# Substitutions in a minibinder against a C_GCAxxG_C_C family protein

The target is a C_GCAxxG_C_C family protein from a Bacteroidales bacterium.

Target sequence: MKRKKAVSDFNQGYNCAQSVFSAFSDEFGINKELARSIACGFGAGFGRLQETCGAVTGAIMVIGCKYFKRNDWSGSKEIVYQKTRDFISKFKERNRTTNCLELIGVDFNTEEGMKVFRERNLAKEKCEKYVQDACEILEEII

Starting binder: NIDLDRMSVEEIRAAAYQQAIQANGGQPLSEEQMGAFRNEFMMLAQMKRLREKRRRREQHHHHQ

All structures and outcomes here are computed by structure prediction, and none is measured in an assay.

## G35N

Q: Is the G35N variant a predicted gain or loss for binding?

A: Seemingly a large loss against the template, meaning the best design so far. Gly35, on the binder's second helix like every position tested, grazes target Asn11 and Gln12. With asparagine, the binder has no reliable placement, perhaps because a side chain crowds this spot. The starting design remains the template.

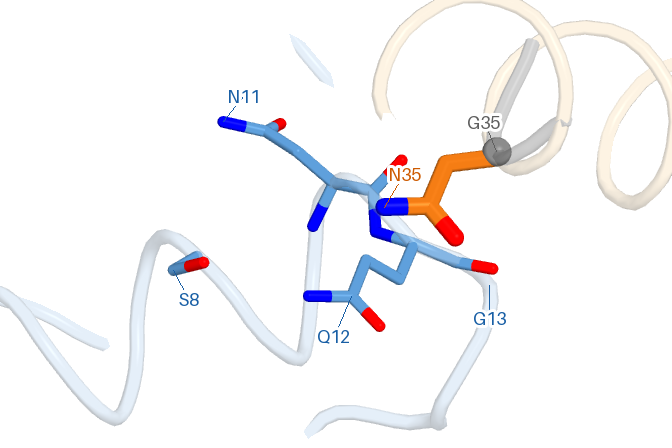
G35N laid onto the template's pose near target Asn11 and Gln12, with the old side chain gray, the new one orange and target residues blue. Each close-up shows one of several predicted models, with close polar atoms joined by dashes; the text follows the consensus of the predictions, so the two can differ.

## L50F

Q: Does the L50F variant gain or lose affinity for the target?

A: It loses much of its predicted affinity and is dropped. Binder Leu50 rests against target Asn109, Thr110, Glu111 and Met114, whereas phenylalanine leaves the pose uncertain. A rigid ring may fit poorly where that loop meets a helix.

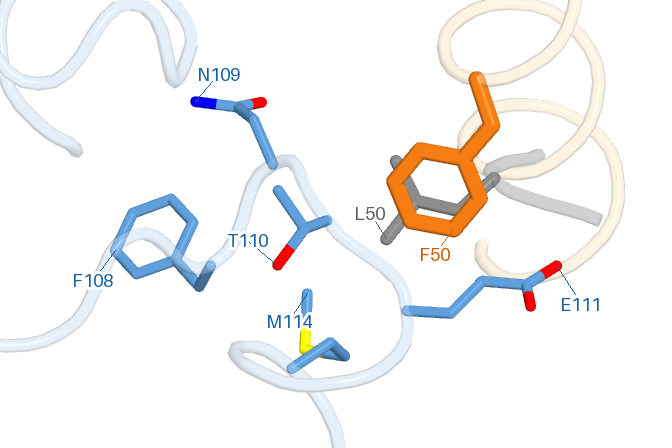
L50F with target Asn109, Thr110, Glu111 and Met114.

## R38E and L50I

Q: Would the binder bind better or worse after R38E and L50I?

A: Worse, by prediction, so neither is kept. Glutamate cannot donate binder Arg38's hydrogen bond to the backbone of target Gln12, and isoleucine branches closer to the helix than Leu50 does. Either could explain why no dependable complex emerges.

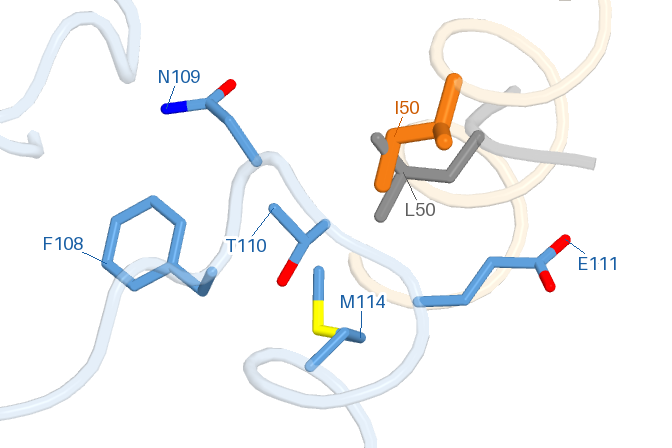
L50I beside target Phe108 through Glu111 and Met114.

## E31S and R38A

Q: Is the variant with E31S and R38A a gain or a loss?

A: Seemingly a loss of predicted binding, and the template stands. Binder Glu31 and Arg38 both hydrogen-bond to target Gln12, and the shorter replacements give no trustworthy pose. They probably fall short of that residue, though their effects cannot be separated.

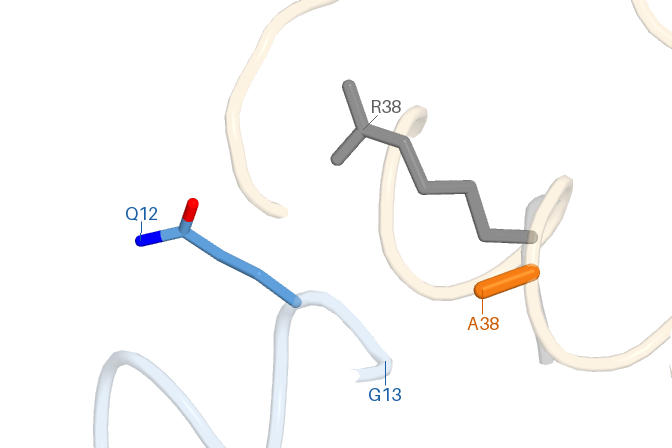
R38A next to target Gln12 and Gly13.

## M43Q and Q46W

Q: Does the variant with M43Q and Q46W gain or lose affinity?

A: It loses a great deal of computed affinity and is discarded. Binder Met43 lies against target Met114, Phe117 and Arg118, while Gln46 hydrogen-bonds to target Arg48 and the Phe108 backbone. The variant's placement is uncertain. Polar glutamine may suit Met43's greasy patch poorly, but this pair alone cannot assign blame.

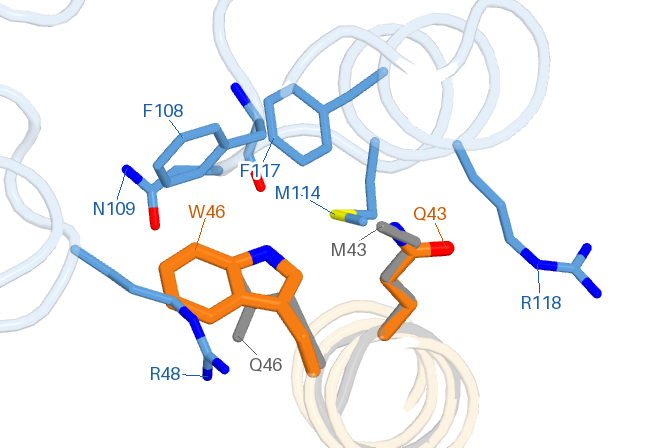
M43Q and Q46W laid onto the template's pose, with target Arg48, Phe108, Met114, Phe117 and Arg118.

## E40L and Q46M

Q: Would binding be better or worse after E40L and Q46M?

A: Far worse, the prediction says, and both are left behind. Leucine cannot form binder Glu40's salt bridge with target Arg118, and methionine lacks Gln46's hydrogen-bond donor. Losing either polar link might account for the unresolved pose.

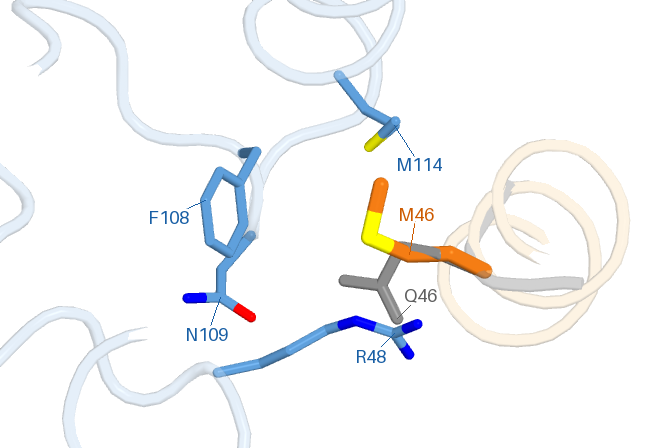
Q46M laid onto the template's pose near target Arg48, Phe108 and Met114.

## E31D and G35P

Q: Do E31D and G35P amount to a gain or a loss?

A: Seemingly a loss in modelled binding, so the template is unchanged. Binder Glu31 bonds to target Gln12, Gly35 sits lightly against the same loop region, and the variant is not placed with confidence. Aspartate shortens the reach, while proline adds bulk and tends to disturb helices.

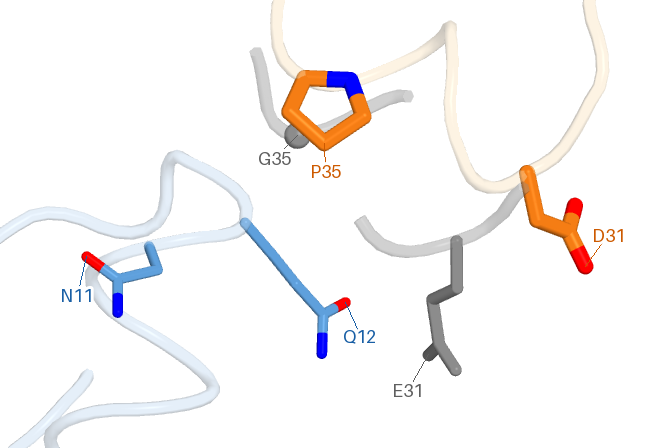
G35P and E31D facing target Asn11 and Gln12.

## R54E

Q: Does the R54E variant gain or lose affinity?

A: It loses predicted affinity and is set aside. Binder Arg54 leans on target Glu111 and forms a salt bridge with it. Glutamate yields no settled pose, plausibly because attraction turns into repulsion.

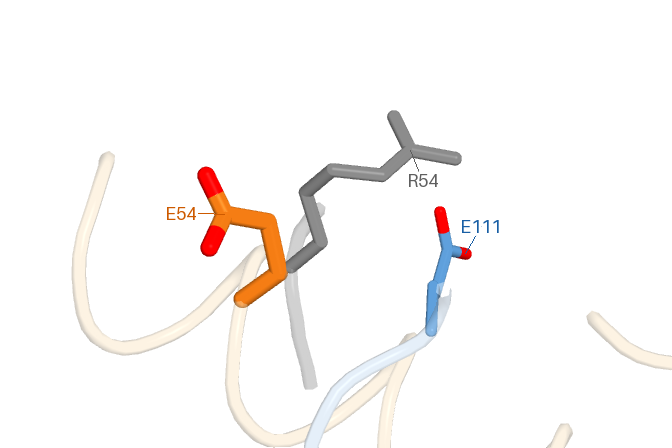
R54E opposite target Glu111.

## E31D

Q: Would the binder bind better or worse after E31D alone?

A: Neither: predicted binding is similar, and Glu31 stays. The shorter aspartate gives up the hydrogen bond and packing with target Gln12 and only brushes it. Those contacts thus appear dispensable, which points to proline as the likelier cause of the loss with E31D and G35P.

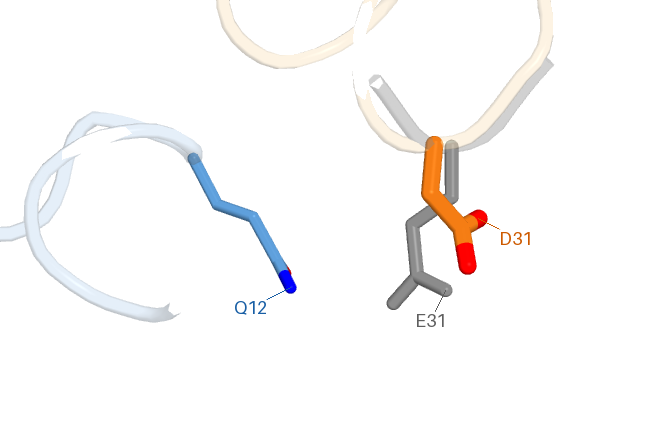
E31D beside target Gln12.

## Q46Y

Q: Is the Q46Y variant a gain or a loss?

A: Seemingly a loss for computed binding, and it is not adopted. Binder Gln46 touches target Arg48 and Met114 and bonds to Arg48 and the Phe108 backbone. Tyrosine leaves the complex ill defined, possibly because its hydroxyl lies too far out to reproduce the backbone bond.

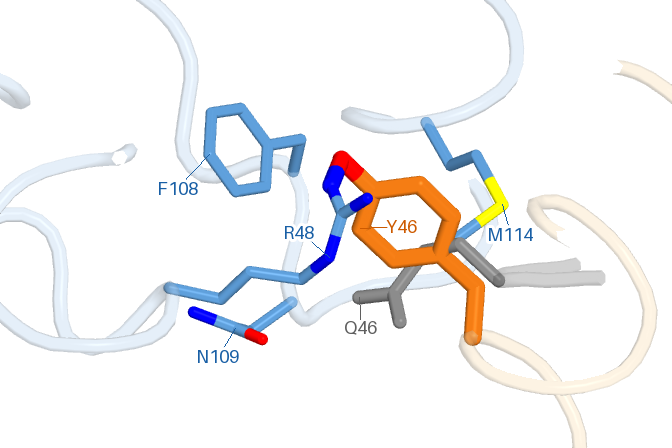
Q46Y among target Arg48, Phe108, Asn109 and Met114.

## A36L

Q: Does the A36L variant gain or lose affinity?

A: Neither: predicted affinity is about unchanged, and the template keeps Ala36. Both alanine and leucine only skim target Asn11, so the added bulk appears to find nothing to grip.

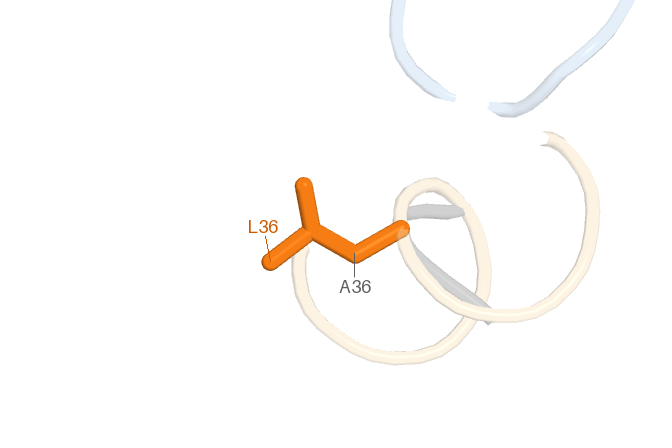
A36L, with no target residue close enough to be drawn.

## G35D and R51K

Q: Would binding be better or worse after G35D and R51K?

A: Much worse, as modelled, and both are rejected. Binder Gly35 is close to target Asn11 and Gln12, Arg51 has only marginal contact with target Glu111, and the variant has no reliable pose. Lysine preserves the charge, so crowding by aspartate is the likelier problem, echoing G35N, though this pair does not isolate it.

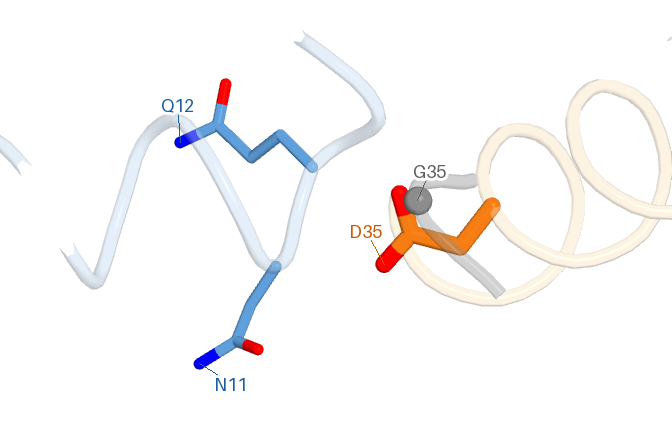
G35D near target Asn11 and Gln12.

## Q46W

Q: Is Q46W by itself a gain or a loss?

A: Seemingly a gain in predicted binding, and it becomes the template. Binder Trp46 gives up glutamine's hydrogen bond to target Arg48 but still packs against Arg48 and Met114 and bonds to the Phe108 backbone. The indole probably succeeds by pairing a broad surface with a well-placed NH donor, a combination that methionine and tyrosine do not offer.

Elsewhere, binder Glu40 and Met47 gain packing against target Arg118 and Lys115, respectively. Binder Arg49 loses its bond to target Asn109, and Arg54 its packing against target Glu111. Since Q46W helps alone, M43Q is implicated in their earlier joint loss.

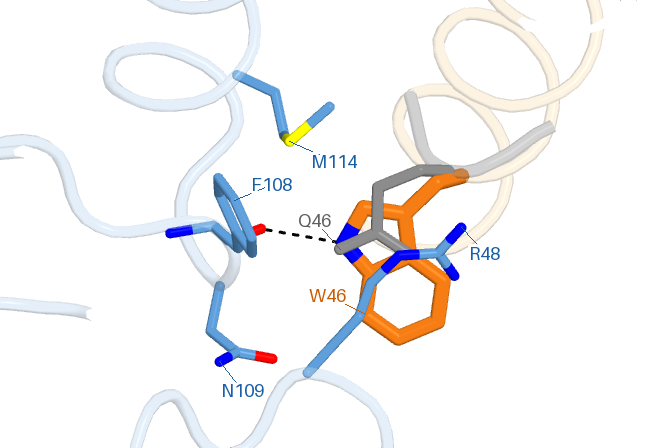
Q46W with target Arg48, Phe108, Asn109 and Met114.

## M42P

Q: Does the M42P variant gain or lose affinity?

A: It loses predicted affinity heavily, so the Q46W template stands. Binder Met42 now makes only glancing contact with target Gly13 and Arg48, yet proline leaves no credible pose. Lacking a backbone NH, it probably distorts the helix that carries the interface.

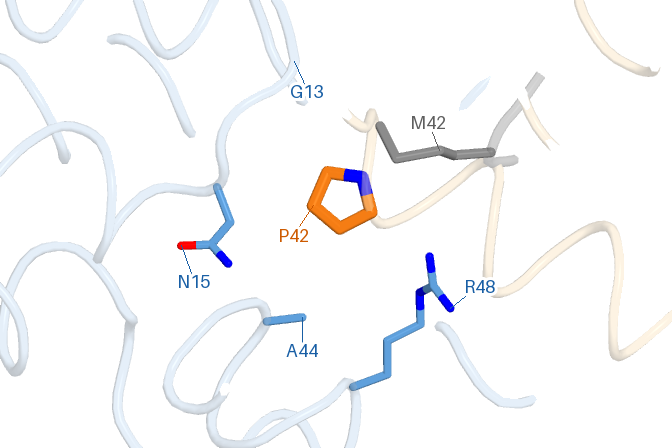
M42P laid onto the template's pose near target Gly13 and Arg48.

## A36S

Q: Would the binder bind better or worse after A36S?

A: Far worse, according to the prediction, and Ala36 is retained. Alanine hardly meets target Asn11, so contacts do not explain why serine leaves the pose in doubt. Serine's weaker preference for helices is one possibility, consistent with helix-friendly leucine being tolerated.

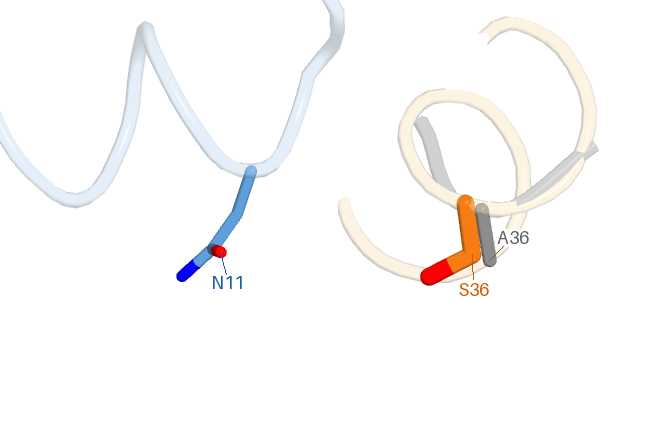
A36S laid onto the template's pose near target Asn11.

## M42Q and R54K

Q: Is the variant with M42Q and R54K a gain or a loss?

A: Seemingly a gain for modelled binding, and both enter the template. Binder Gln42 grazes target Gly13 and Arg48 just as methionine does. Binder Arg54 has a salt bridge to target Glu112 in the outgoing template, whereas Lys54 holds no lasting contact. These contacts do not explain the gain, and neither substitution can take sole credit.

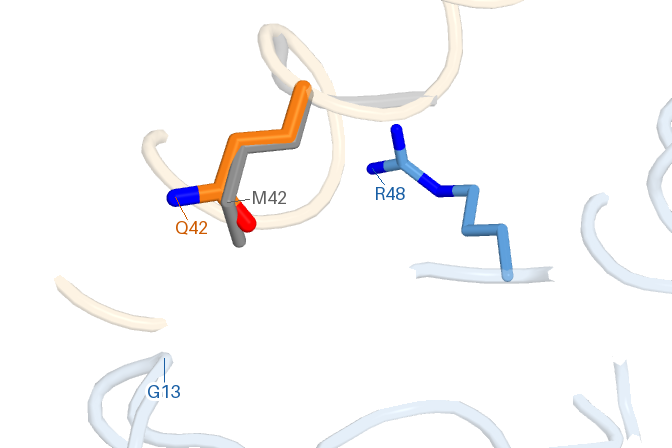
M42Q beside target Gly13 and Arg48.

## L44E

Q: Does the L44E variant gain or lose affinity?

A: It loses much of its computed affinity and is not carried forward. Binder Leu44 lightly touches target Arg118. Glutamate could in principle pair with that arginine, yet no dependable pose results. The slight original contact explains little; leucine may instead support the binder's own fold.

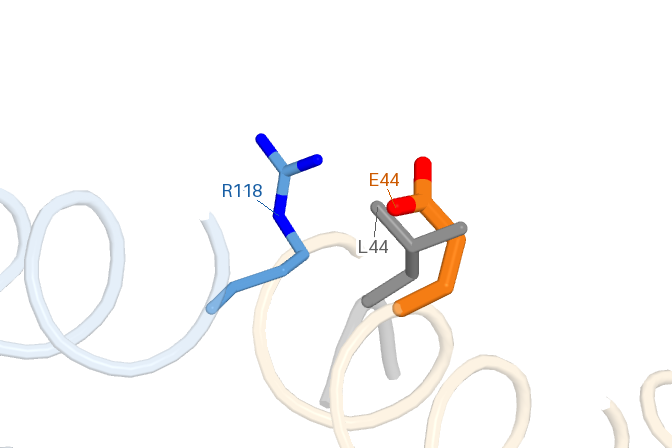
L44E near target Arg118.

## N39W

Q: Would binding be better or worse after N39W?

A: Better, by prediction, and this variant becomes the template. Binder Asn39 only brushes target Phe10, Asn11 and Gly13. Trp39 packs against Phe10, Gly13 and Ala123 and hydrogen-bonds to the Phe10 backbone, so it seems to fill an underused nonpolar site while satisfying a backbone carbonyl.

Nearby, binder Arg38 gains a hydrogen bond to target Gln12, and binder Gln42 gains one to the backbone of target Gly13. Binder Glu31 now bonds to Gln12 through backbone in place of its earlier link.

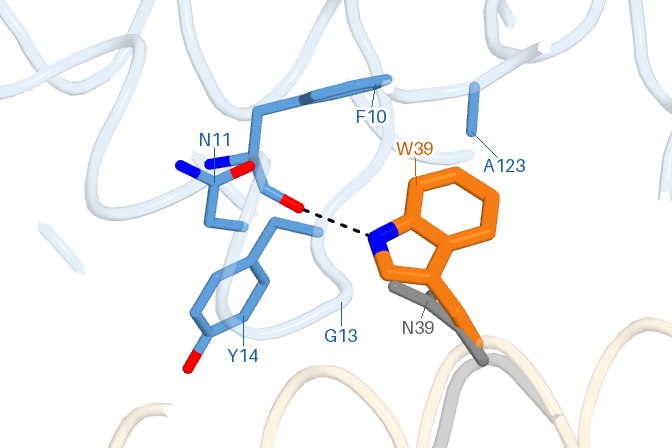
N39W with target Phe10, Asn11, Gly13, Tyr14 and Ala123.

## R51E

Q: Is the R51E variant a gain or a loss?

A: Seemingly neither: predicted binding is a wash, and Arg51 stays. In this template, binder Arg51 packs against target Glu111 and forms a salt bridge with it, while Glu51 brings a like charge close. Binder Lys54 then pairs with Glu111, which may compensate. Binder Leu50 also shifts from target Thr110 toward Glu111 and Met114, and binder Glu40 loses its packing against target Arg118.

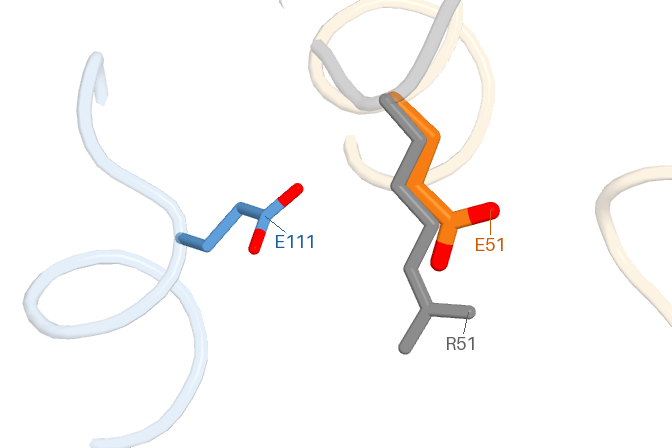
R51E opposite target Glu111.

## The final design

The best design carries N39W, M42Q, Q46W and R54K. It is predicted to bind far better than the start, with a confidently modelled interface.

Final binder: NIDLDRMSVEEIRAAAYQQAIQANGGQPLSEEQMGAFRWEFQMLAWMKRLREKKRRREQHHHHQ

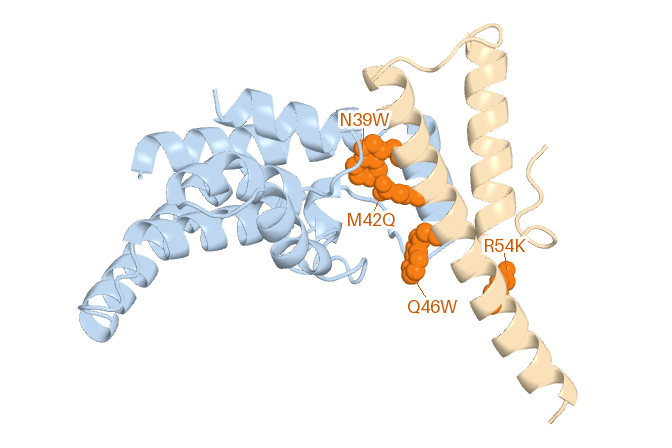
The final complex, with the target pale blue, the binder pale orange and the side chains that differ from the start as orange spheres.

## What this target wants

The predictions favor one binder helix bearing two tryptophans, each combining packing with a hydrogen bond to the target's backbone. Trp39 covers target Phe10, Gly13 and Ala123, while Trp46 lies against target Arg48 and Met114 and bonds to Phe108. Tyrosine is not an adequate alternative at 46.

They also favor keeping the binder's nonpolar side chains: Met43 against target Met114, Phe117 and Arg118, Leu44 against Arg118, Met47 against Met114 and Lys115, and Leu50 against Asn109 and Thr110.

Around these, binder Arg38 and Gln42 hydrogen-bond to target Gln12 and Gly13, and binder Glu40 pairs with target Arg118, although their individual contributions are not isolated. A positive residue at binder position 51 or 54 appears useful near target Glu111. Position 31 tolerates aspartate, and 36 tolerates leucine.

The predictions disfavor replacing binder Gly35, putting proline in this helix, and using serine at 36, glutamine at 43, glutamate at 44 or 54, or phenylalanine at 50.